Substitutions in a minibinder against a Bdellovibrio B box protein

The target is a B box-type domain-containing protein from Bdellovibrio.

Target sequence: MENTNCCVCQKPKANLECGICHEHVCKKCAQFVDEGTFSFYKVIPAPLDKSVFCGPCFDREIAPALEDYEQKMKKAKGISIFMKEDSKLTQMFSRKENAIEIKECDDREELVMRMAFLTVIAGFNALVDVEIKSEKVRPGGKYQYTKWSGKGIPTLVTSSRFL

Starting binder sequence: SERREEIRERAEAARELLARYEEDPDYDFEEARDFLERAQGRIYFDWDNAIRALRRFADELEEELQ

The two are predicted to dock like this:
Amino acid sequence: MENTNCCVCQKPKANLECGICHEHVCKKCAQFVDEGTFSFYKVIPAPLDKSVFCGPCFDREIAPALEDYEQKMKKAKGISIFMKEDSKLTQMFSRKENAIEIKECDDREELVMRMAFLTVIAGFNALVDVEIKSEKVRPGGKYQYTKWSGKGIPTLVTSSRFL
Amino acid sequence: SERREEIRERAEAARELLARYEEDPDYDFEEARDFLERAQGRIYFDWDNAIRALRRFADELEEELQ
Repeated sequence: MENTNCCVCQKPKANLECGICHEHVCKKCAQFVDEGTFSFYKVIPAPLDKSVFCGPCFDREIAPALEDYEQKMKKAKGISIFMKEDSKLTQMFSRKENAIEIKECDDREELVMRMAFLTVIAGFNALVDVEIKSEKVRPGGKYQYTKWSGKGIPTLVTSSRFL
Repeated sequence: SERREEIRERAEAARELLARYEEDPDYDFEEARDFLERAQGRIYFDWDNAIRALRRFADELEEELQ
């Protein structure tokens, strides 16, 4: 049986595996990334879909990706979001892009933020014709909670009036 | 007129929310974001952006009354 040393501290009985280099790493030296950390990506790019890393791999690949993700989240908070029913001002905006759609979100603000993030990923600064719907769900009939869904069309707005 | 009174009431509501923020910057601004969504059909998640939007909206409404 191979009992390999931690690739960082060299102590024996390292029982975790780095998601990038596959070297053994002990619990003390390992860097952990929660499963939900990159969840706003529609498809989480490898290796960001892993949860355990050695220090060197984390510093080289994961830490920069976290910074980039945070920058995109900051951009998403600042995009212009226009609801469909109340936005006559957007009649002249382009609607040529396919709609961004998200279903079954537990929180309305998270839903809209996820749509905003995908808008930034697609290279746009605004989301128009936004529709948000809710549905009450009773699994087993005992307790209800609200599921949210939404869609909107990403577009590029250049007028400072709307930014 | 009724139109002008509605605009004045909306401007006063916006200024009231701004005054609460200026006295307590840690004040929860869920009311301001809800107000802007109803009045403009726009959604804000950033507190700084929401405050700037609210101030600009109040200014625009007050200019309309002049």

Every structure and binding effect described here is a computed prediction rather than a measurement.

The first design changes the binder from D to N at position 46, in a loop, and R to F at 56, in helix 3. The starting binder cannot be placed confidently on the target, so neither residue has known contacts. The variant is predicted to lose affinity. Its placement is also uncertain, leaving no contacts to explain why.

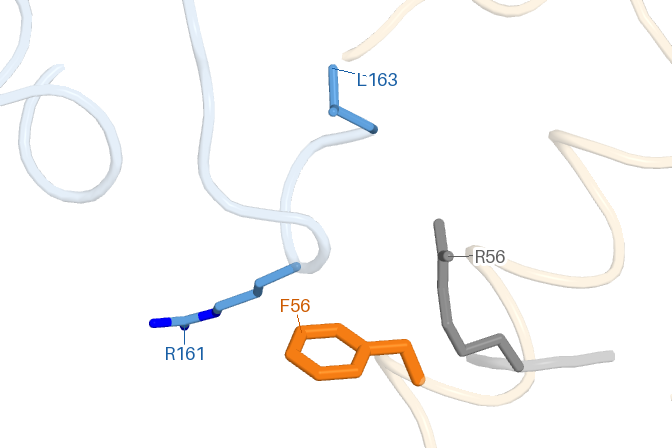
R to F at 56 is shown with target R161 and L163, with the old side chain gray, the new one orange and target residues blue. Here and below, any dashes link polar atoms that lie close in one sampled model; the text follows the consensus of the predictions, so the two can differ.

Again from the start come R to H at 33, in helix 2, and D to E at 46, both without known partners. This variant is predicted to perform on par with the starting binder, which remains the running best. There is still no reliable pose to interpret.

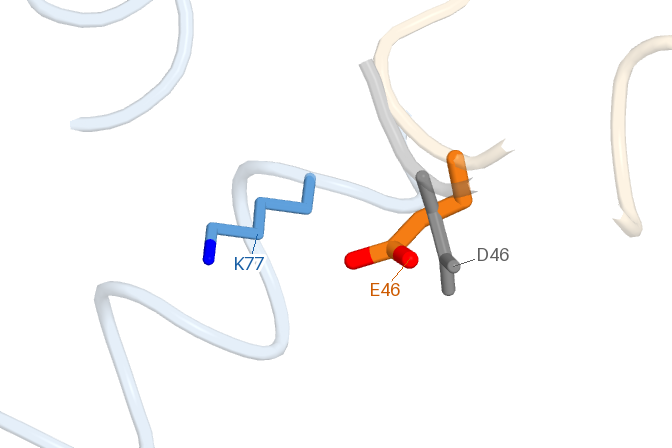
D to E at 46 is shown with target K77.

Next come E to R at 12, in helix 1, and R to K at 33, where contacts are likewise unknown. The pair is expected to improve binding greatly and becomes the running best. A pose now emerges in which binder K33 forms a salt bridge with target E109, while R12 makes no lasting contact. The bridge may help anchor helix 2, but arginine is also positive, and neither substitution can be credited alone.

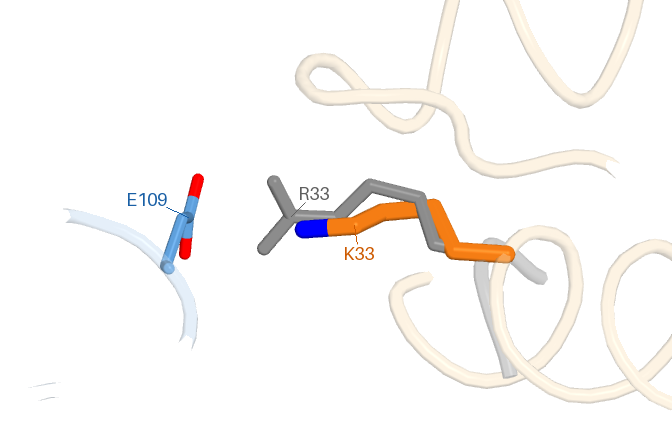
R to K at 33 is shown with target E109.

On this new background, W to R at 47 accompanies R to F at 56, both in helix 3. W47 has no stable target contact, while R56 hydrogen-bonds to the backbone of target R161. The variant is predicted to lose much of its affinity. The pose becomes uncertain. Phenylalanine's side chain cannot make that bond, and losing tryptophan may disturb the binder's own packing.

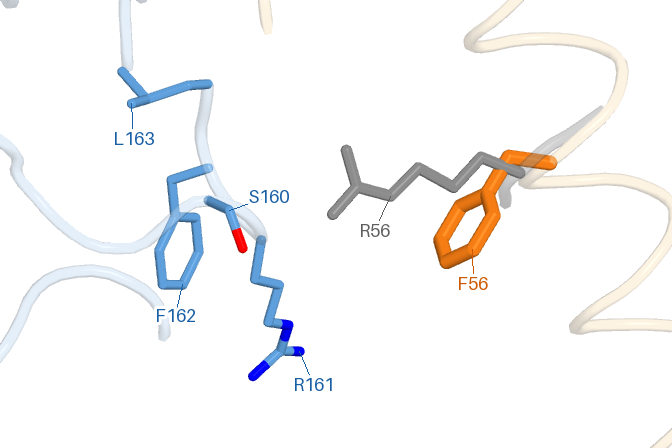
R to F at 56 is shown with target S160, R161, F162 and L163.

R to F at 56 is now paired with F to M at 29, a loop position without steady target contact. R56 again starts out bonded to target R161. The variant is predicted to perform worse than the running best. Neither new residue engages the target. Every design with F56 has fallen behind, suggesting a poor fit, though it always has a companion substitution.

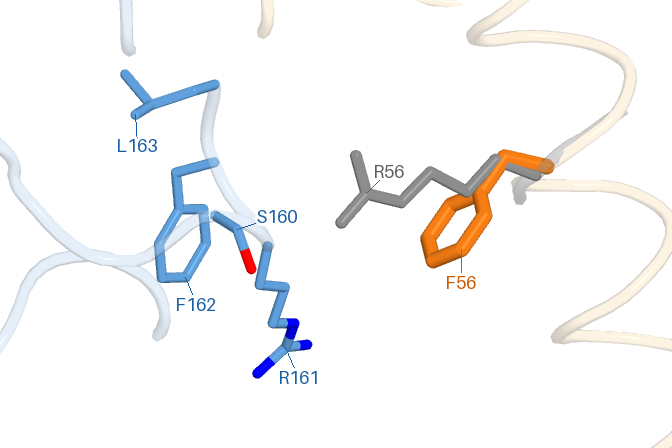
R to F at 56 is shown beside the target's S160 to L163 stretch.

The next substitutions are E to G at 30, in helix 2, and F to L at 45, in the loop. E30 has no regular partner, whereas F45 packs against target K77, I81, E109, V112, M113 and A116. These changes are expected to improve binding and are carried forward. L45 keeps K77, I81, V112 and M113, and G30 makes no steady contact. Leucine may fit this largely hydrophobic patch more comfortably, although glycine could contribute indirectly.

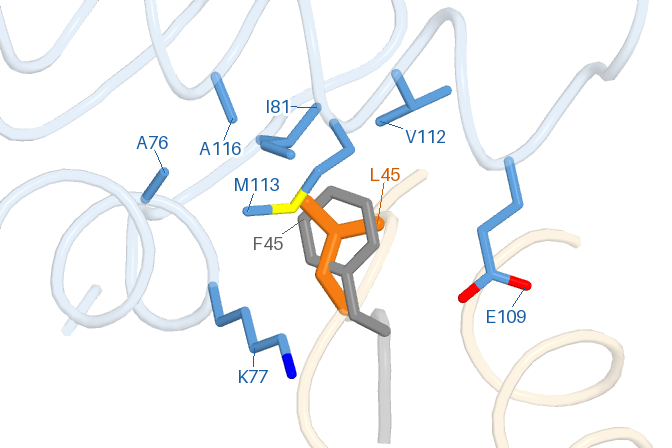
F to L at 45 is shown with target residues including K77, I81, V112 and M113.

Q to Y at 40, in helix 2, comes with D to N at 46. Q40 grazes target D86 and L89, and D46 rests against target K77. A large loss of affinity is predicted. Y40 still only grazes its neighbors, N46 loosens from K77, and binder R42 loses its hydrogen bond to target S80. Removing a negative charge beside a lysine may account for part of the loss.

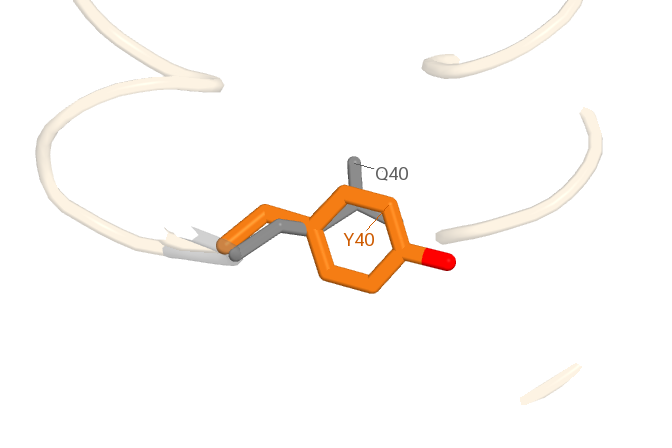
Q to Y at 40 is shown, with no target residue near enough to draw.

K to D at 33 is combined with R to Y at 42, in the loop. K33 pairs with target E109, while R42 packs against target F82 and hydrogen-bonds to S80 and the F162 backbone. The variant is predicted to perform far worse than the running best. No reliable pose remains. Aspartate would repel E109, a plausible cause, though tyrosine may share responsibility.

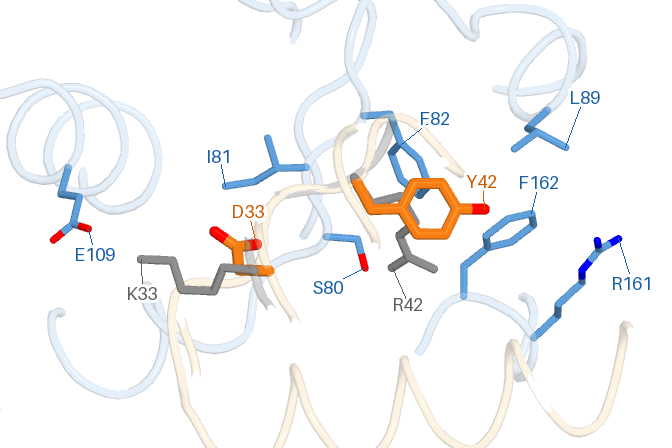
R to Y at 42 and K to D at 33 are shown with target residues including S80, F82, E109 and F162.

The same positions, with the same initial contacts, now receive K to R at 33 and R to I at 42. This is expected to leave binding about as is, and the running best stays. R33 keeps the E109 bridge, so either positive residue seems workable. I42 gives up the hydrogen bonds but packs against target F82 and L89, and binder E60 gains a salt bridge with target R161. These gains may offset the losses.

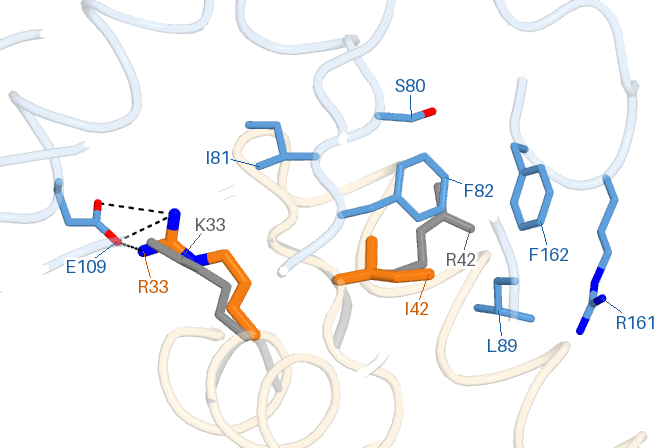
R to I at 42 and K to R at 33 are shown with target residues including F82, L89 and E109.

L to M at 45 is tried with R to H at 56. L45 occupies the target patch of K77, I81, V112 and M113, while R56 only brushes target S160 and R161 in this background. The variant is predicted to lose affinity. M45 touches the same patch, and H56 makes no lasting contact. Methionine's flexibility or histidine's shorter reach could be responsible.

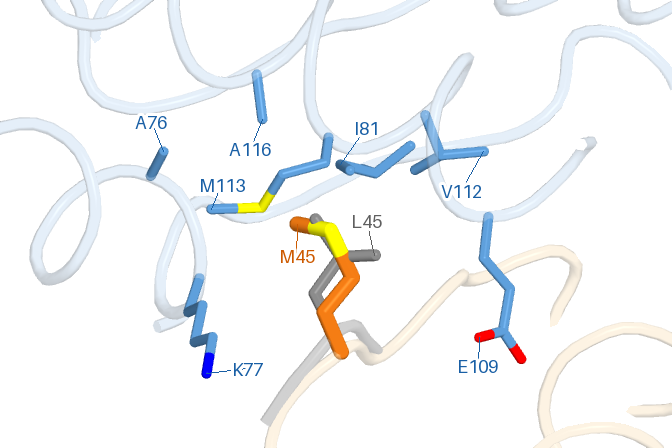
L to M at 45 is shown with target residues including K77, I81, V112 and M113.

I to P at 43 and L to S at 45 both alter the loop. I43 makes a backbone-to-backbone hydrogen bond with target I81 and packs against I81, M83 and V112, while L45 covers the adjoining patch. The variant is predicted to perform far worse than the running best. It cannot be docked with confidence. Proline lacks a backbone NH and restricts the loop's shape, and small, polar serine probably cannot replace leucine's packing.

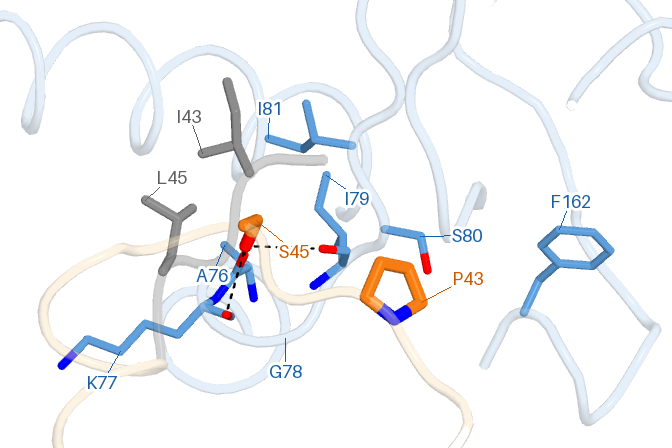
L to S at 45 and I to P at 43 are shown with target residues including K77, S80 and I81.

E to H at 37, in helix 2, accompanies L to E at 45. E37 forms a salt bridge with target R108, and L45 lies against its usual patch. The pair is expected to weaken binding greatly. The pose is uncertain here too. Likely reasons are the loss of the charge facing R108 and the cost of burying glutamate among hydrophobic side chains.

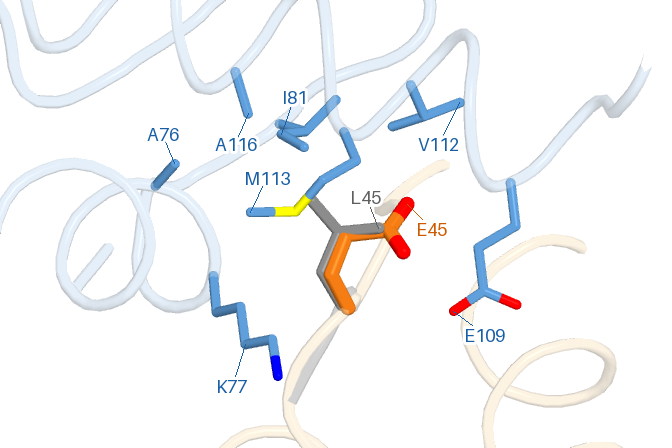
L to E at 45, laid onto the earlier design's pose, is shown with target residues including I81, V112 and M113.

R to A at 42 comes with L to I at 45. R42 contacts target S80, F82 and F162, and L45 contacts K77, I81, V112 and M113. The variant is predicted to lose affinity. A42 retains only F82, I45 keeps leucine's partners, and the bridge from binder E60 to target R161 appears. Alanine may cover too little surface, or isoleucine's branching may fit less well.

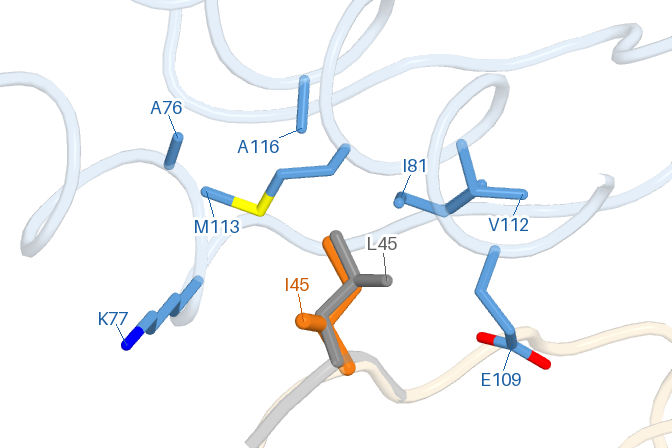
L to I at 45 is shown with target residues including K77, I81, V112 and M113.

E to K at 37 is paired with R to Q at 42. E37 bridges to target R108, and R42 reaches target S80, F82 and F162. The prediction puts this variant far below the running best. It has no dependable placement. Lysine facing R108 would turn attraction into repulsion, though glutamine's share of the loss is unknown.

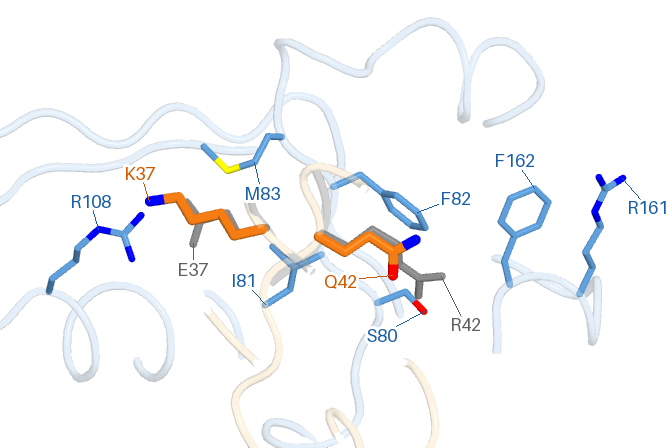
R to Q at 42 and E to K at 37 are shown with target residues including S80, F82 and R108.

R to W at 42 joins R to Q at 56. R42 holds those same contacts, and R56 lightly touches target S160 and R161. The substitutions are expected to weaken binding greatly. Yet W42 packs against target F82, L89 and F162, Q56 hydrogen-bonds to the R161 backbone, and binder E60 bridges to R161. Apart from R42's lost hydrogen bonds, the contacts offer little explanation for so large a drop.

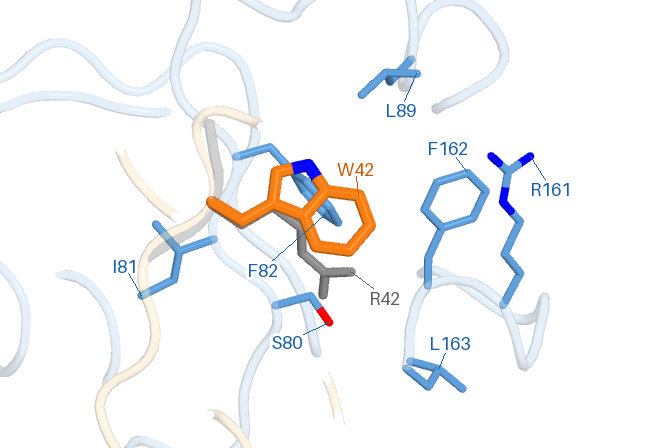
R to W at 42 is shown with target residues including F82, L89 and F162.

R to D at 10, in helix 1, is combined with Y to F at 44, in the loop. Neither original residue has a steady target contact. The variant is predicted to gain affinity and becomes the running best. The new residues also lack steady contacts, but binder R42 trades its bonds to target S80 and F162 for packing against L89, and binder E60 bridges to target R161. The benefit is probably indirect, and that bridge alone cannot explain it, having also appeared in poorer designs.

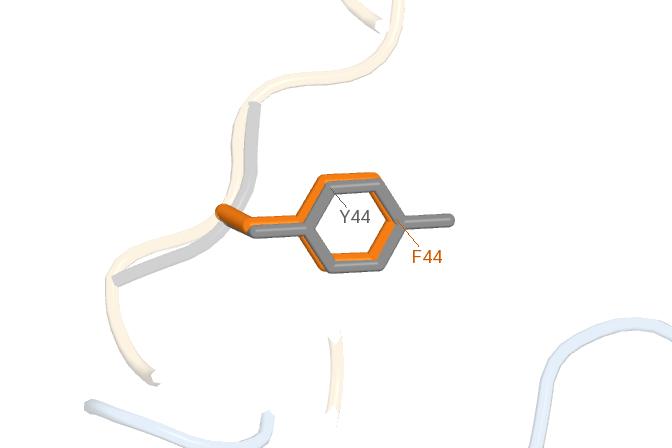
Y to F at 44 is shown, with no target residue near enough to draw.

G to M at 41, in the loop, comes with E to Q at 60, in helix 3. G41 makes a backbone-to-backbone hydrogen bond with target M83, and E60 pairs with target R161. The variant is predicted to perform worse than the running best. M41 keeps the bond and adds packing against target M83 and E85, binder E37 now touches M83, and R42 regains its F162 bond. Q60, however, hardly reaches R161. Losing the salt bridge or glycine's backbone freedom may outweigh the additions.

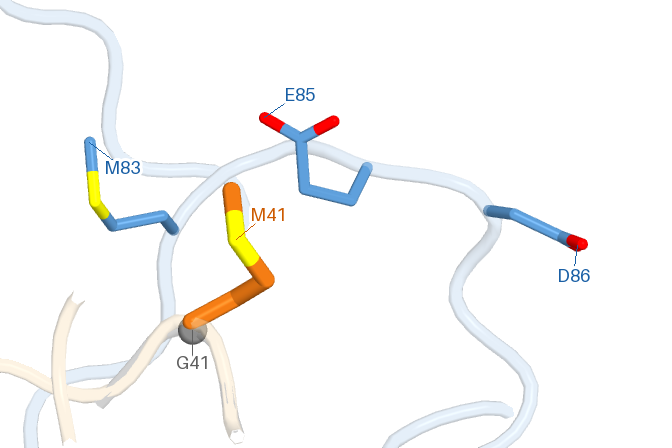
G to M at 41 is shown with target M83, E85 and D86.

Q to M at 40 accompanies R to K at 42. Q40 skims target D86 and L89, while R42 packs against target F82 and L89. The pair is expected to weaken binding greatly. M40 remains peripheral, K42 keeps only F82, and binder E60 loses its bridge to target R161. Positive charge alone may be insufficient at 42, although both designs replacing Q40 have fared badly, so that position may matter too.

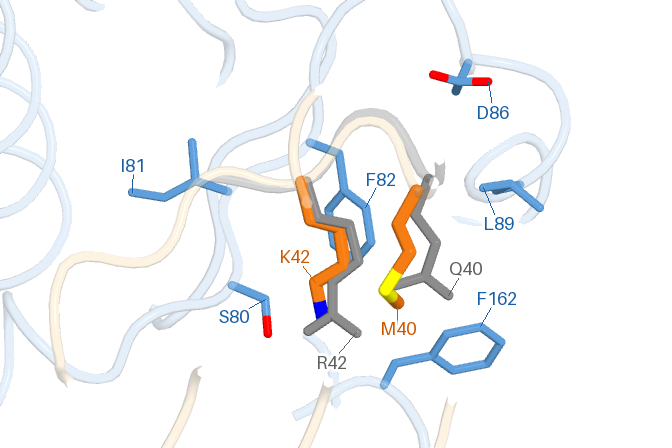
R to K at 42 and Q to M at 40 are shown with target residues including F82, D86 and L89.

E to S at 37 is tried with I to R at 43. E37 pairs with target R108, while I43 bonds to the target I81 backbone and packs against I81, M83 and V112. A large loss of affinity is predicted. The binder adopts a different pose, with neither new residue in steady contact. Removing a salt bridge while placing a charge in a hydrophobic site probably makes the original arrangement untenable.

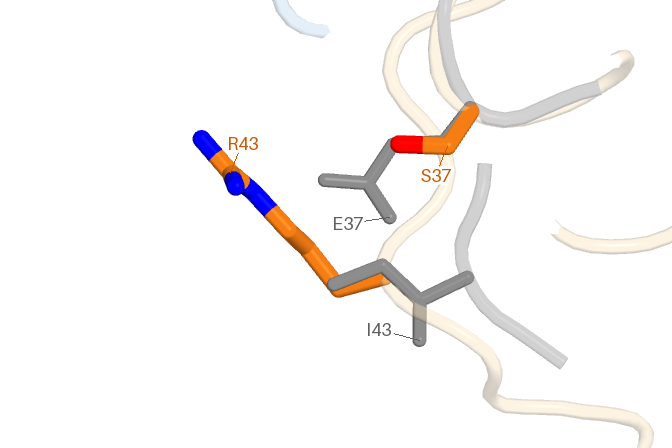
I to R at 43 and E to S at 37 are shown with the old binder laid onto the new pose and no target residue near enough to draw.

The best design overall carries R to D at 10, E to R at 12, E to G at 30, R to K at 33, Y to F at 44 and F to L at 45. It is predicted to bind far better than the start, with a confidently modelled interface.

Final binder sequence: SERREEIREDARAARELLARYEEDPDYDFGEAKDFLERAQGRIFLDWDNAIRALRRFADELEEELQ

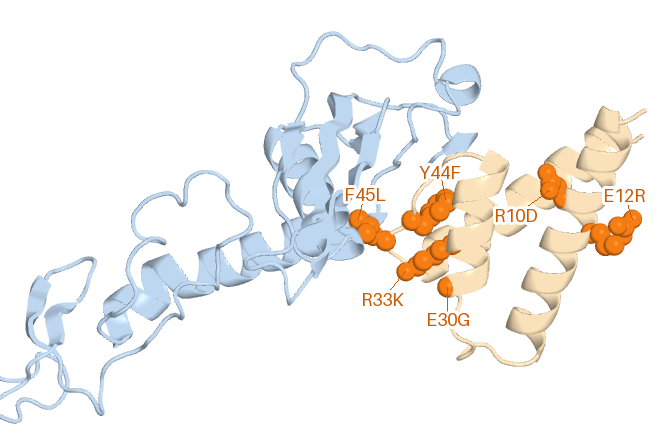
The final complex is shown with the target pale blue, the binder pale orange and side chains that differ from the start as orange spheres.

For this target, the predictions favor a binder loop whose backbone hydrogen-bonds to target M83 and I81 through G41 and I43. Hydrophobic side chains at 43 and 45, best as isoleucine and leucine among those tried, cover the target surface around I81, M83, V112 and M113. Binder R42 lies against target F82 and L89, with isoleucine a possible alternative, and D46 rests against target K77.

Around this core, the predictions favor complementary charges: lysine or arginine at 33 for target E109, glutamate at 37 for target R108, and glutamate at 60 for target R161. Binder R52 and R56 hydrogen-bond to the backbones of target L163 and R161, respectively, though position 52 was never varied.

They disfavor reversing or removing those charges, proline or arginine at 43, serine or glutamate at 45, aromatic residues at 42 or 56, and replacing Q40. Because substitutions always came in pairs, each preference remains an inference, and extra contacts alone do not ensure better predicted binding.